The binder, a nanobody, covers a mostly helical surface of the theta subunit of bacterial DNA polymerase III. Two helical stretches and the loop between them present a mixture of nonpolar and charged side chains.

Target sequence: MSESMKKPRMTQEEEDEIETLTKGLVMRDKMKLPKIDREVEQQRPARLRPWFRERLKFHRDAVRNS

Starting nanobody: EVQLVESGGGLVQPGRSLTLSCAASGFPISGSFPGWYRQAPGKQRELVAAIHGDKAADADSVKGRFTISRDNAKNSIYLQMNSLRPEDTALYYCAIEKLRRGGGGRRTVKLYWGQGTQVTVSS

Residues are numbered sequentially along each chain, not by an antibody scheme. At the start, the binder's framework meets target Thr20 and Met27, its loops CDR1 and CDR2 cover the stretch from Arg28 to Leu33, and CDR3 reaches Glu39, Val40 and Gln43. All structures and binding outcomes here come from computation, not from measurement. Each candidate makes a replacement in the best design so far, called the incumbent, and is compared with it.

## Candidate 1: Val109Leu

Val109Leu, in CDR3, is predicted to boost binding. Like valine, leucine rests against target Val40 and has a backbone hydrogen bond with Gln43. The unchanged contacts do not explain the gain, although the longer side chain may fill the space better. This candidate becomes the incumbent.

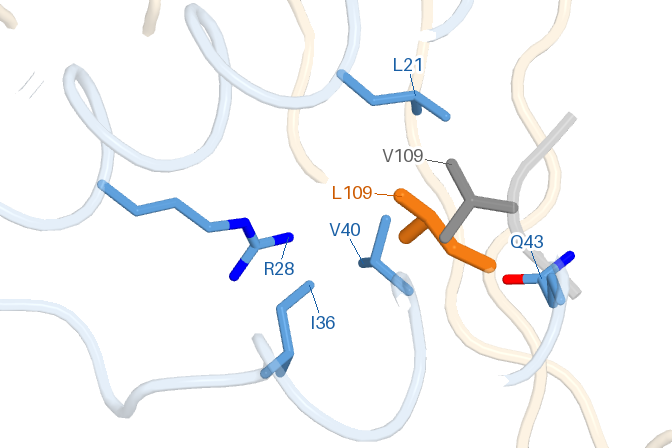
Val109Leu is shown with the old side chain in gray, the new one in orange, and target residues, including Val40 and Gln43, in blue. Here and below, any dashes link polar atoms that lie close in one sampled model; the text follows the consensus of the predictions, so the two can differ.

## Candidate 2: Glu97Asp

With Glu97Asp in CDR3, predicted binding is greatly reduced. Glutamate forms a salt bridge with target Arg28, whereas aspartate finds no lasting partner. It has the same charge but is one methylene shorter, so reach is the likely problem. A new backbone hydrogen bond between binder Arg107 and target Gln43 does not compensate, and Glu97 stays.

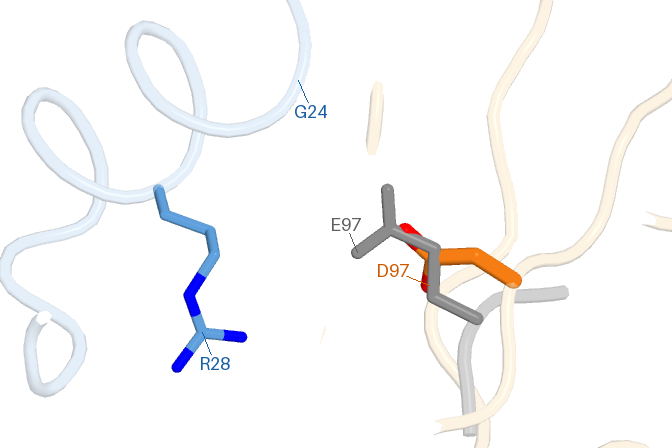
Glu97Asp is shown beside target Gly24 and Arg28.

## Candidate 3: Ala57Gly

The predicted effect of Ala57Gly, in CDR2, is positive. Alanine lies against target Lys30 and Met31, while glycine only grazes Met27 and Met31. Elsewhere, binder Leu111 gains contact with target Thr20. Removing the methyl group may let the whole binder settle more comfortably, despite the local loss of contact. Gly57 is carried forward.

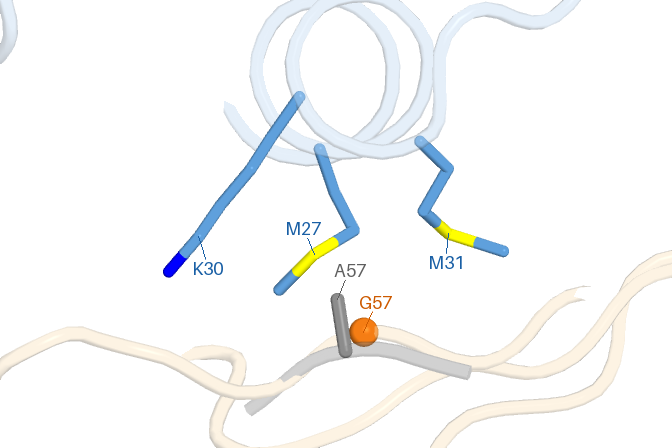
Ala57Gly appears with target Met27, Lys30 and Met31.

## Candidate 4: Leu99Phe

Leu99Phe, in CDR3, improves predicted binding. Leucine contacts target Ile36, and the broader phenyl ring extends this contact to Glu39. Binder Arg107 now also lies against target Glu39 and gains a backbone hydrogen bond with Gln43, while binder Lys55 meets target Leu33. Wider coverage plausibly accounts for the gain, and Phe99 joins Leu109 and Gly57 in the incumbent.

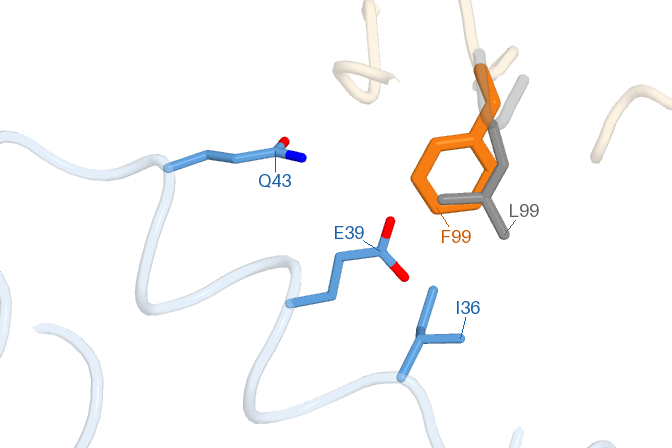
Leu99Phe is drawn with target Ile36, Glu39 and Gln43.

## Candidate 5: Ala50Leu

Ala50Leu, in CDR2, is predicted to diminish binding sharply. Alanine only brushes target Met27 and Met31, and leucine presses against both. However, binder Phe33 loses target Met31 and Leu33, and the backbone hydrogen bond of binder Arg45 moves from target Lys23 to Thr20. The extra bulk seems to crowd out a more useful neighbor, so Ala50 is retained.

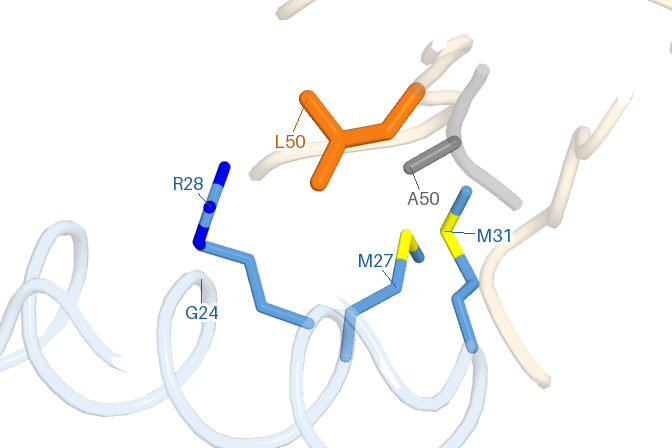
Ala50Leu is shown among target Gly24, Met27, Arg28 and Met31.

## Candidate 6: Thr108Val

Predicted binding is essentially unchanged by Thr108Val in CDR3. Both of these similarly shaped residues make only glancing contact with target Gln43, which suggests that the threonine hydroxyl contributes little. The incumbent keeps Thr108.

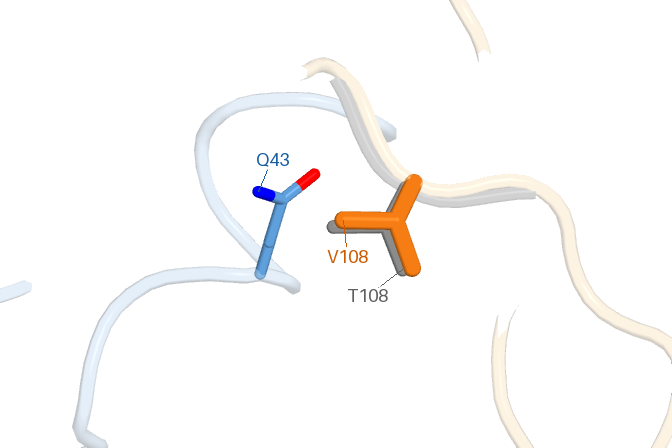
Thr108Val appears next to target Gln43.

## Candidate 7: His52Lys

His52Lys, in CDR2, has a roughly neutral predicted effect. The histidine ring sits against Leu33 in the target's loop, and lysine preserves that contact, presumably through the hydrocarbon part of its side chain. With no clear gain, His52 remains.

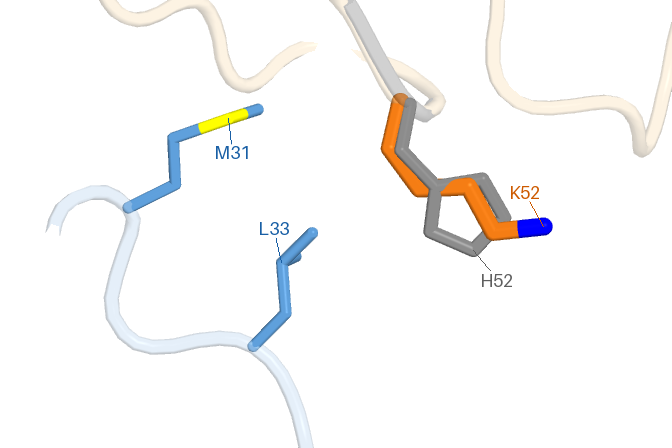
His52Lys is drawn with target Met31 and Leu33.

## Candidate 8: Leu111Asn

For Leu111Asn in CDR3, the predicted effect is strongly negative. Leucine rests on target Thr20, but asparagine merely skims Glu17 and Leu21. The binder shifts, and its Phe33 parts from target Arg28, Met31 and Leu33. A polar amide appears to be a poor substitute for a nonpolar group that helps hold the binder in place. The incumbent stands.

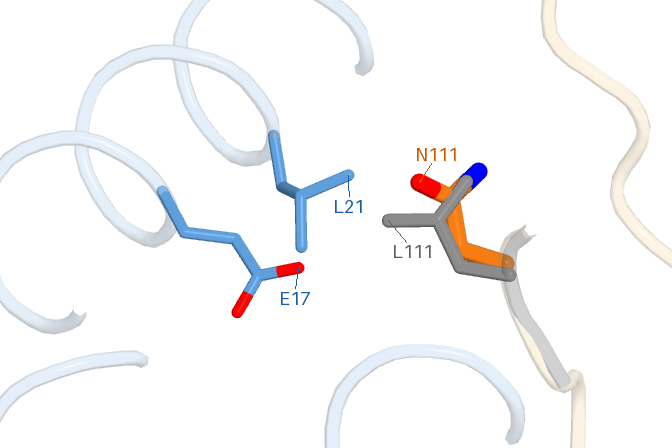
Leu111Asn is shown with target Glu17 and Leu21, with the old binder superimposed on the new pose.

## Candidate 9: Phe33Tyr

Phe33Tyr, in CDR1, greatly reduces predicted binding. Phenylalanine nestles among target Gly24, Arg28, Met31 and Leu33, whereas tyrosine meets Ile36 in an altered pose. The backbone hydrogen bonds with target Lys23 and Lys30 are also lost. The site probably has no room or partner for the added hydroxyl, and Phe33 is kept.

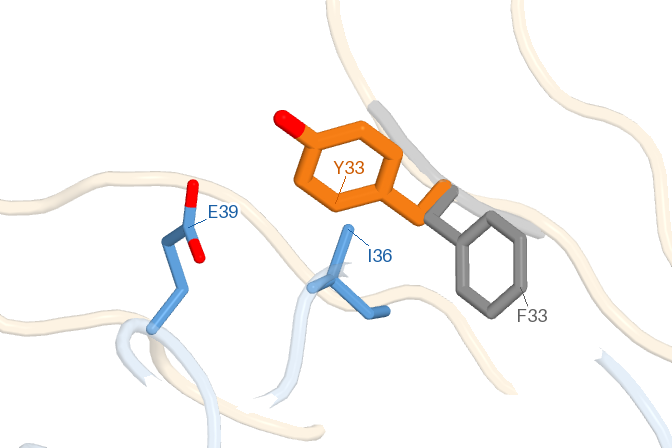
Phe33Tyr appears with target Ile36 and Glu39, with the old binder overlaid on the new pose.

## Candidate 10: Lys55Val

Lys55Val, in CDR2, has a large negative predicted effect. Lysine lies along target Leu33, which valine hardly reaches. The binder moves, and its Phe33 loses target Arg28, Met31 and Leu33. A short, branched side chain may be unable to brace this edge of the interface as the long, flexible lysine does. Lys55 stays.

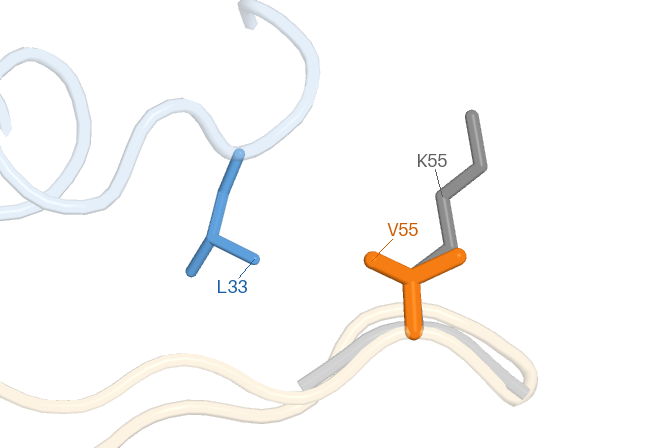
Lys55Val is drawn beside target Leu33, with the old binder aligned to the new pose.

## Candidate 11: Leu111Tyr

Leu111Tyr is predicted to diminish binding. Tyrosine keeps leucine's contact with target Thr20 and adds Leu21, but Tyr37 in the binder's framework loses its own contact with Thr20. The larger ring may therefore gain ground at the framework's expense. The incumbent retains Leu111.

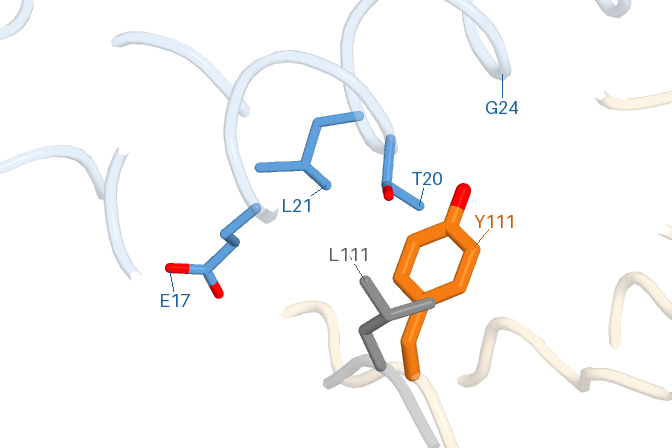
Leu111Tyr is shown among target Glu17, Thr20, Leu21 and Gly24.

## Candidate 12: Ala50Ile

Predicted binding is much reduced with Ala50Ile. Where alanine makes only light contact, isoleucine engages target Met27, Arg28 and Met31. As with leucine here, binder Phe33 loses target Met31 and Leu33, and binder Arg45 loses its hydrogen bond with target Lys23. The repetition points to bulk as the problem, whatever the branching, and Ala50 remains.

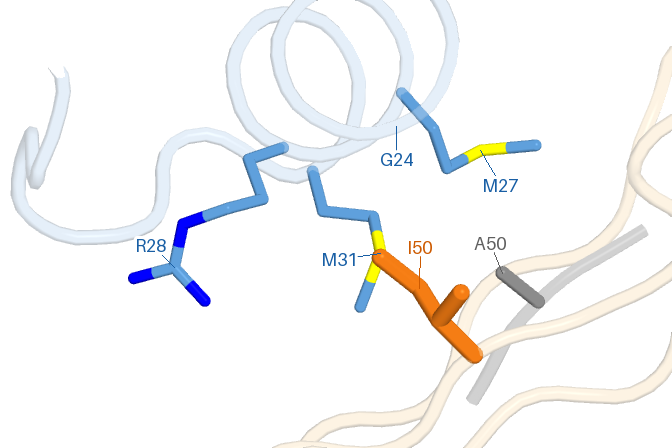
Ala50Ile appears with target Gly24, Met27, Arg28 and Met31.

## Candidate 13: Phe99Met

The predicted effect of Phe99Met is negative. Methionine maintains contact with target Glu39 but gives up Ile36, and renewed packing of binder Leu109 against target Val40 does not make up the difference. A flat, rigid ring seems to span Ile36 and Glu39 better than either methionine or leucine. Phe99 is kept.

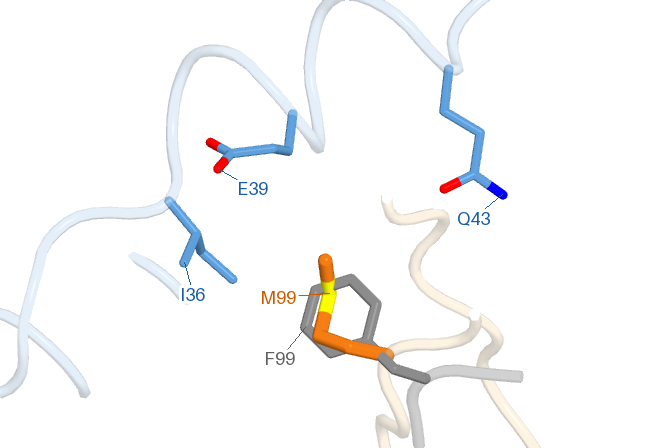
Phe99Met is drawn with target Ile36, Glu39 and Gln43.

## Candidate 14: Leu109His

Leu109His is predicted to diminish binding greatly. The incumbent's leucine has a backbone hydrogen bond with target Gln43, whereas histidine lies against target Leu21 instead. The salt bridge between binder Glu97 and target Arg28 disappears, as does the packing of binder Arg107 against target Glu39. These losses suggest that the polar ring disturbs the surrounding CDR3 loop. Leu109 stays.

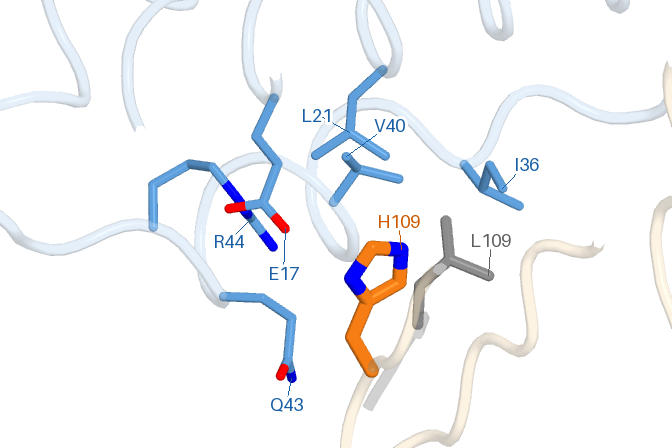
Leu109His is shown with target residues including Leu21, Val40 and Gln43.

## Candidate 15: Leu109Phe

Leu109Phe has a strongly negative predicted effect. Phenylalanine contacts target Leu21, Val40 and Gln43 but lacks leucine's backbone hydrogen bond. Again binder Glu97 loses its salt bridge with target Arg28, and binder Arg107 its packing against Glu39. Since polar and nonpolar rings cause similar losses, ring shape or bulk is a likelier cause than polarity. The incumbent stands.

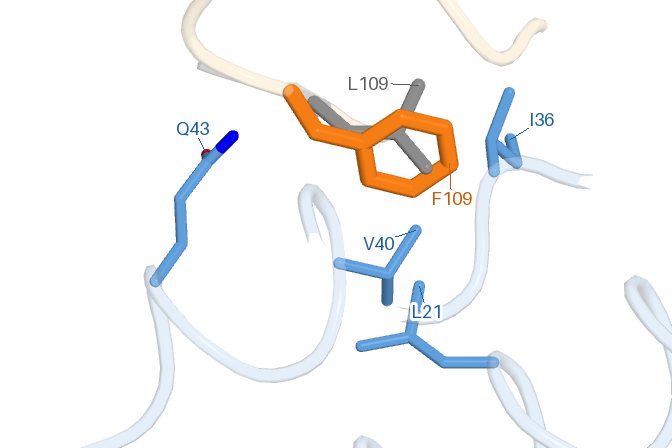
Leu109Phe appears among target Leu21, Ile36, Val40 and Gln43.

## Candidate 16: Ala50Tyr

With Ala50Tyr, predicted binding is severely reduced. No reliable arrangement of the complex emerges, so tyrosine's contacts cannot be compared with alanine's light touch on target Met27 and Met31. The outcome is consistent with the crowding inferred for leucine and isoleucine, and Ala50 is retained.

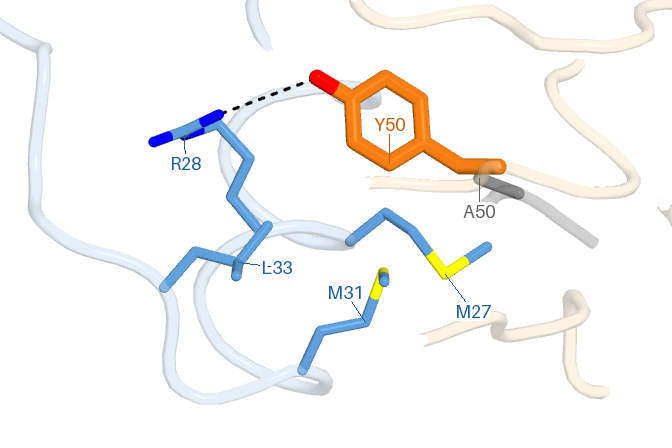
Ala50Tyr is drawn with target Met27, Arg28, Met31 and Leu33.

## Candidate 17: Phe33Glu

Phe33Glu is predicted to diminish binding sharply. Glutamate forms a salt bridge with target Arg28 but forfeits the ring's packing against Gly24, Arg28, Met31 and Leu33. The binder changes position, and its Asp58 loses the backbone hydrogen bond with target Lys30. Complementary charge apparently cannot replace a well-fitted nonpolar ring, so Phe33 stays.

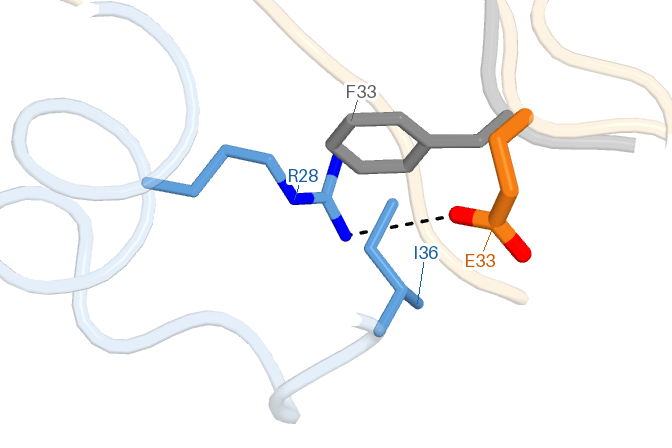
Phe33Glu is shown with target Arg28 and Ile36, with the old binder superimposed on the new pose.

## The resulting design

The best design overall is candidate 4, which combines Ala57Gly, Leu99Phe and Val109Leu. Its predicted binding is greatly improved over the start, and its interface is modelled with confidence.

Final nanobody: EVQLVESGGGLVQPGRSLTLSCAASGFPISGSFPGWYRQAPGKQRELVAAIHGDKAGDADSVKGRFTISRDNAKNSIYLQMNSLRPEDTALYYCAIEKFRRGGGGRRTLKLYWGQGTQVTVSS

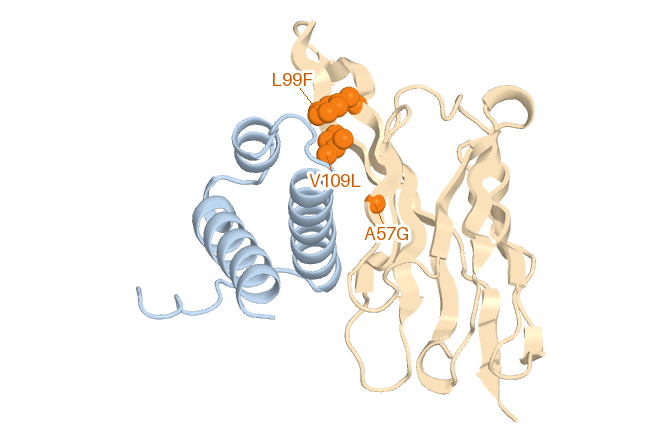
The whole complex is shown with the target in pale blue, the binder in pale orange, and the side chains that differ from the start as orange spheres.

The predictions favor a binder centered on phenylalanine at position 33, fitted among target Gly24, Arg28, Met31 and Leu33, with glutamate at 97 to reach Arg28. They also prefer a phenyl ring at 99 across target Ile36 and Glu39, leucine at 109 near Gln43, and leucine at 111 against Thr20. In CDR2, they favor small residues facing the target's methionines, alanine at 50 and glycine at 57. Target Leu33 is well served by a long lysine at 55 and either histidine or lysine at 52.

Around this center, binder Asp58 and Asp60 pair with target Lys30, and binder Arg107 with target Glu39. In the framework, Tyr37 and Trp113 cover target Thr20, Leu47 meets target Met27, and Arg45 has a backbone hydrogen bond with target Lys23. These positions are not varied here, so their preferences are untested.

The predictions disfavor added bulk at 50, a hydroxyl or negative charge at 33, shorter side chains at 55 and 97, rings at 109, and asparagine or tyrosine at 111. Above all, they favor side chains that fit without costing binder Phe33 its packing or binder Glu97 its salt bridge.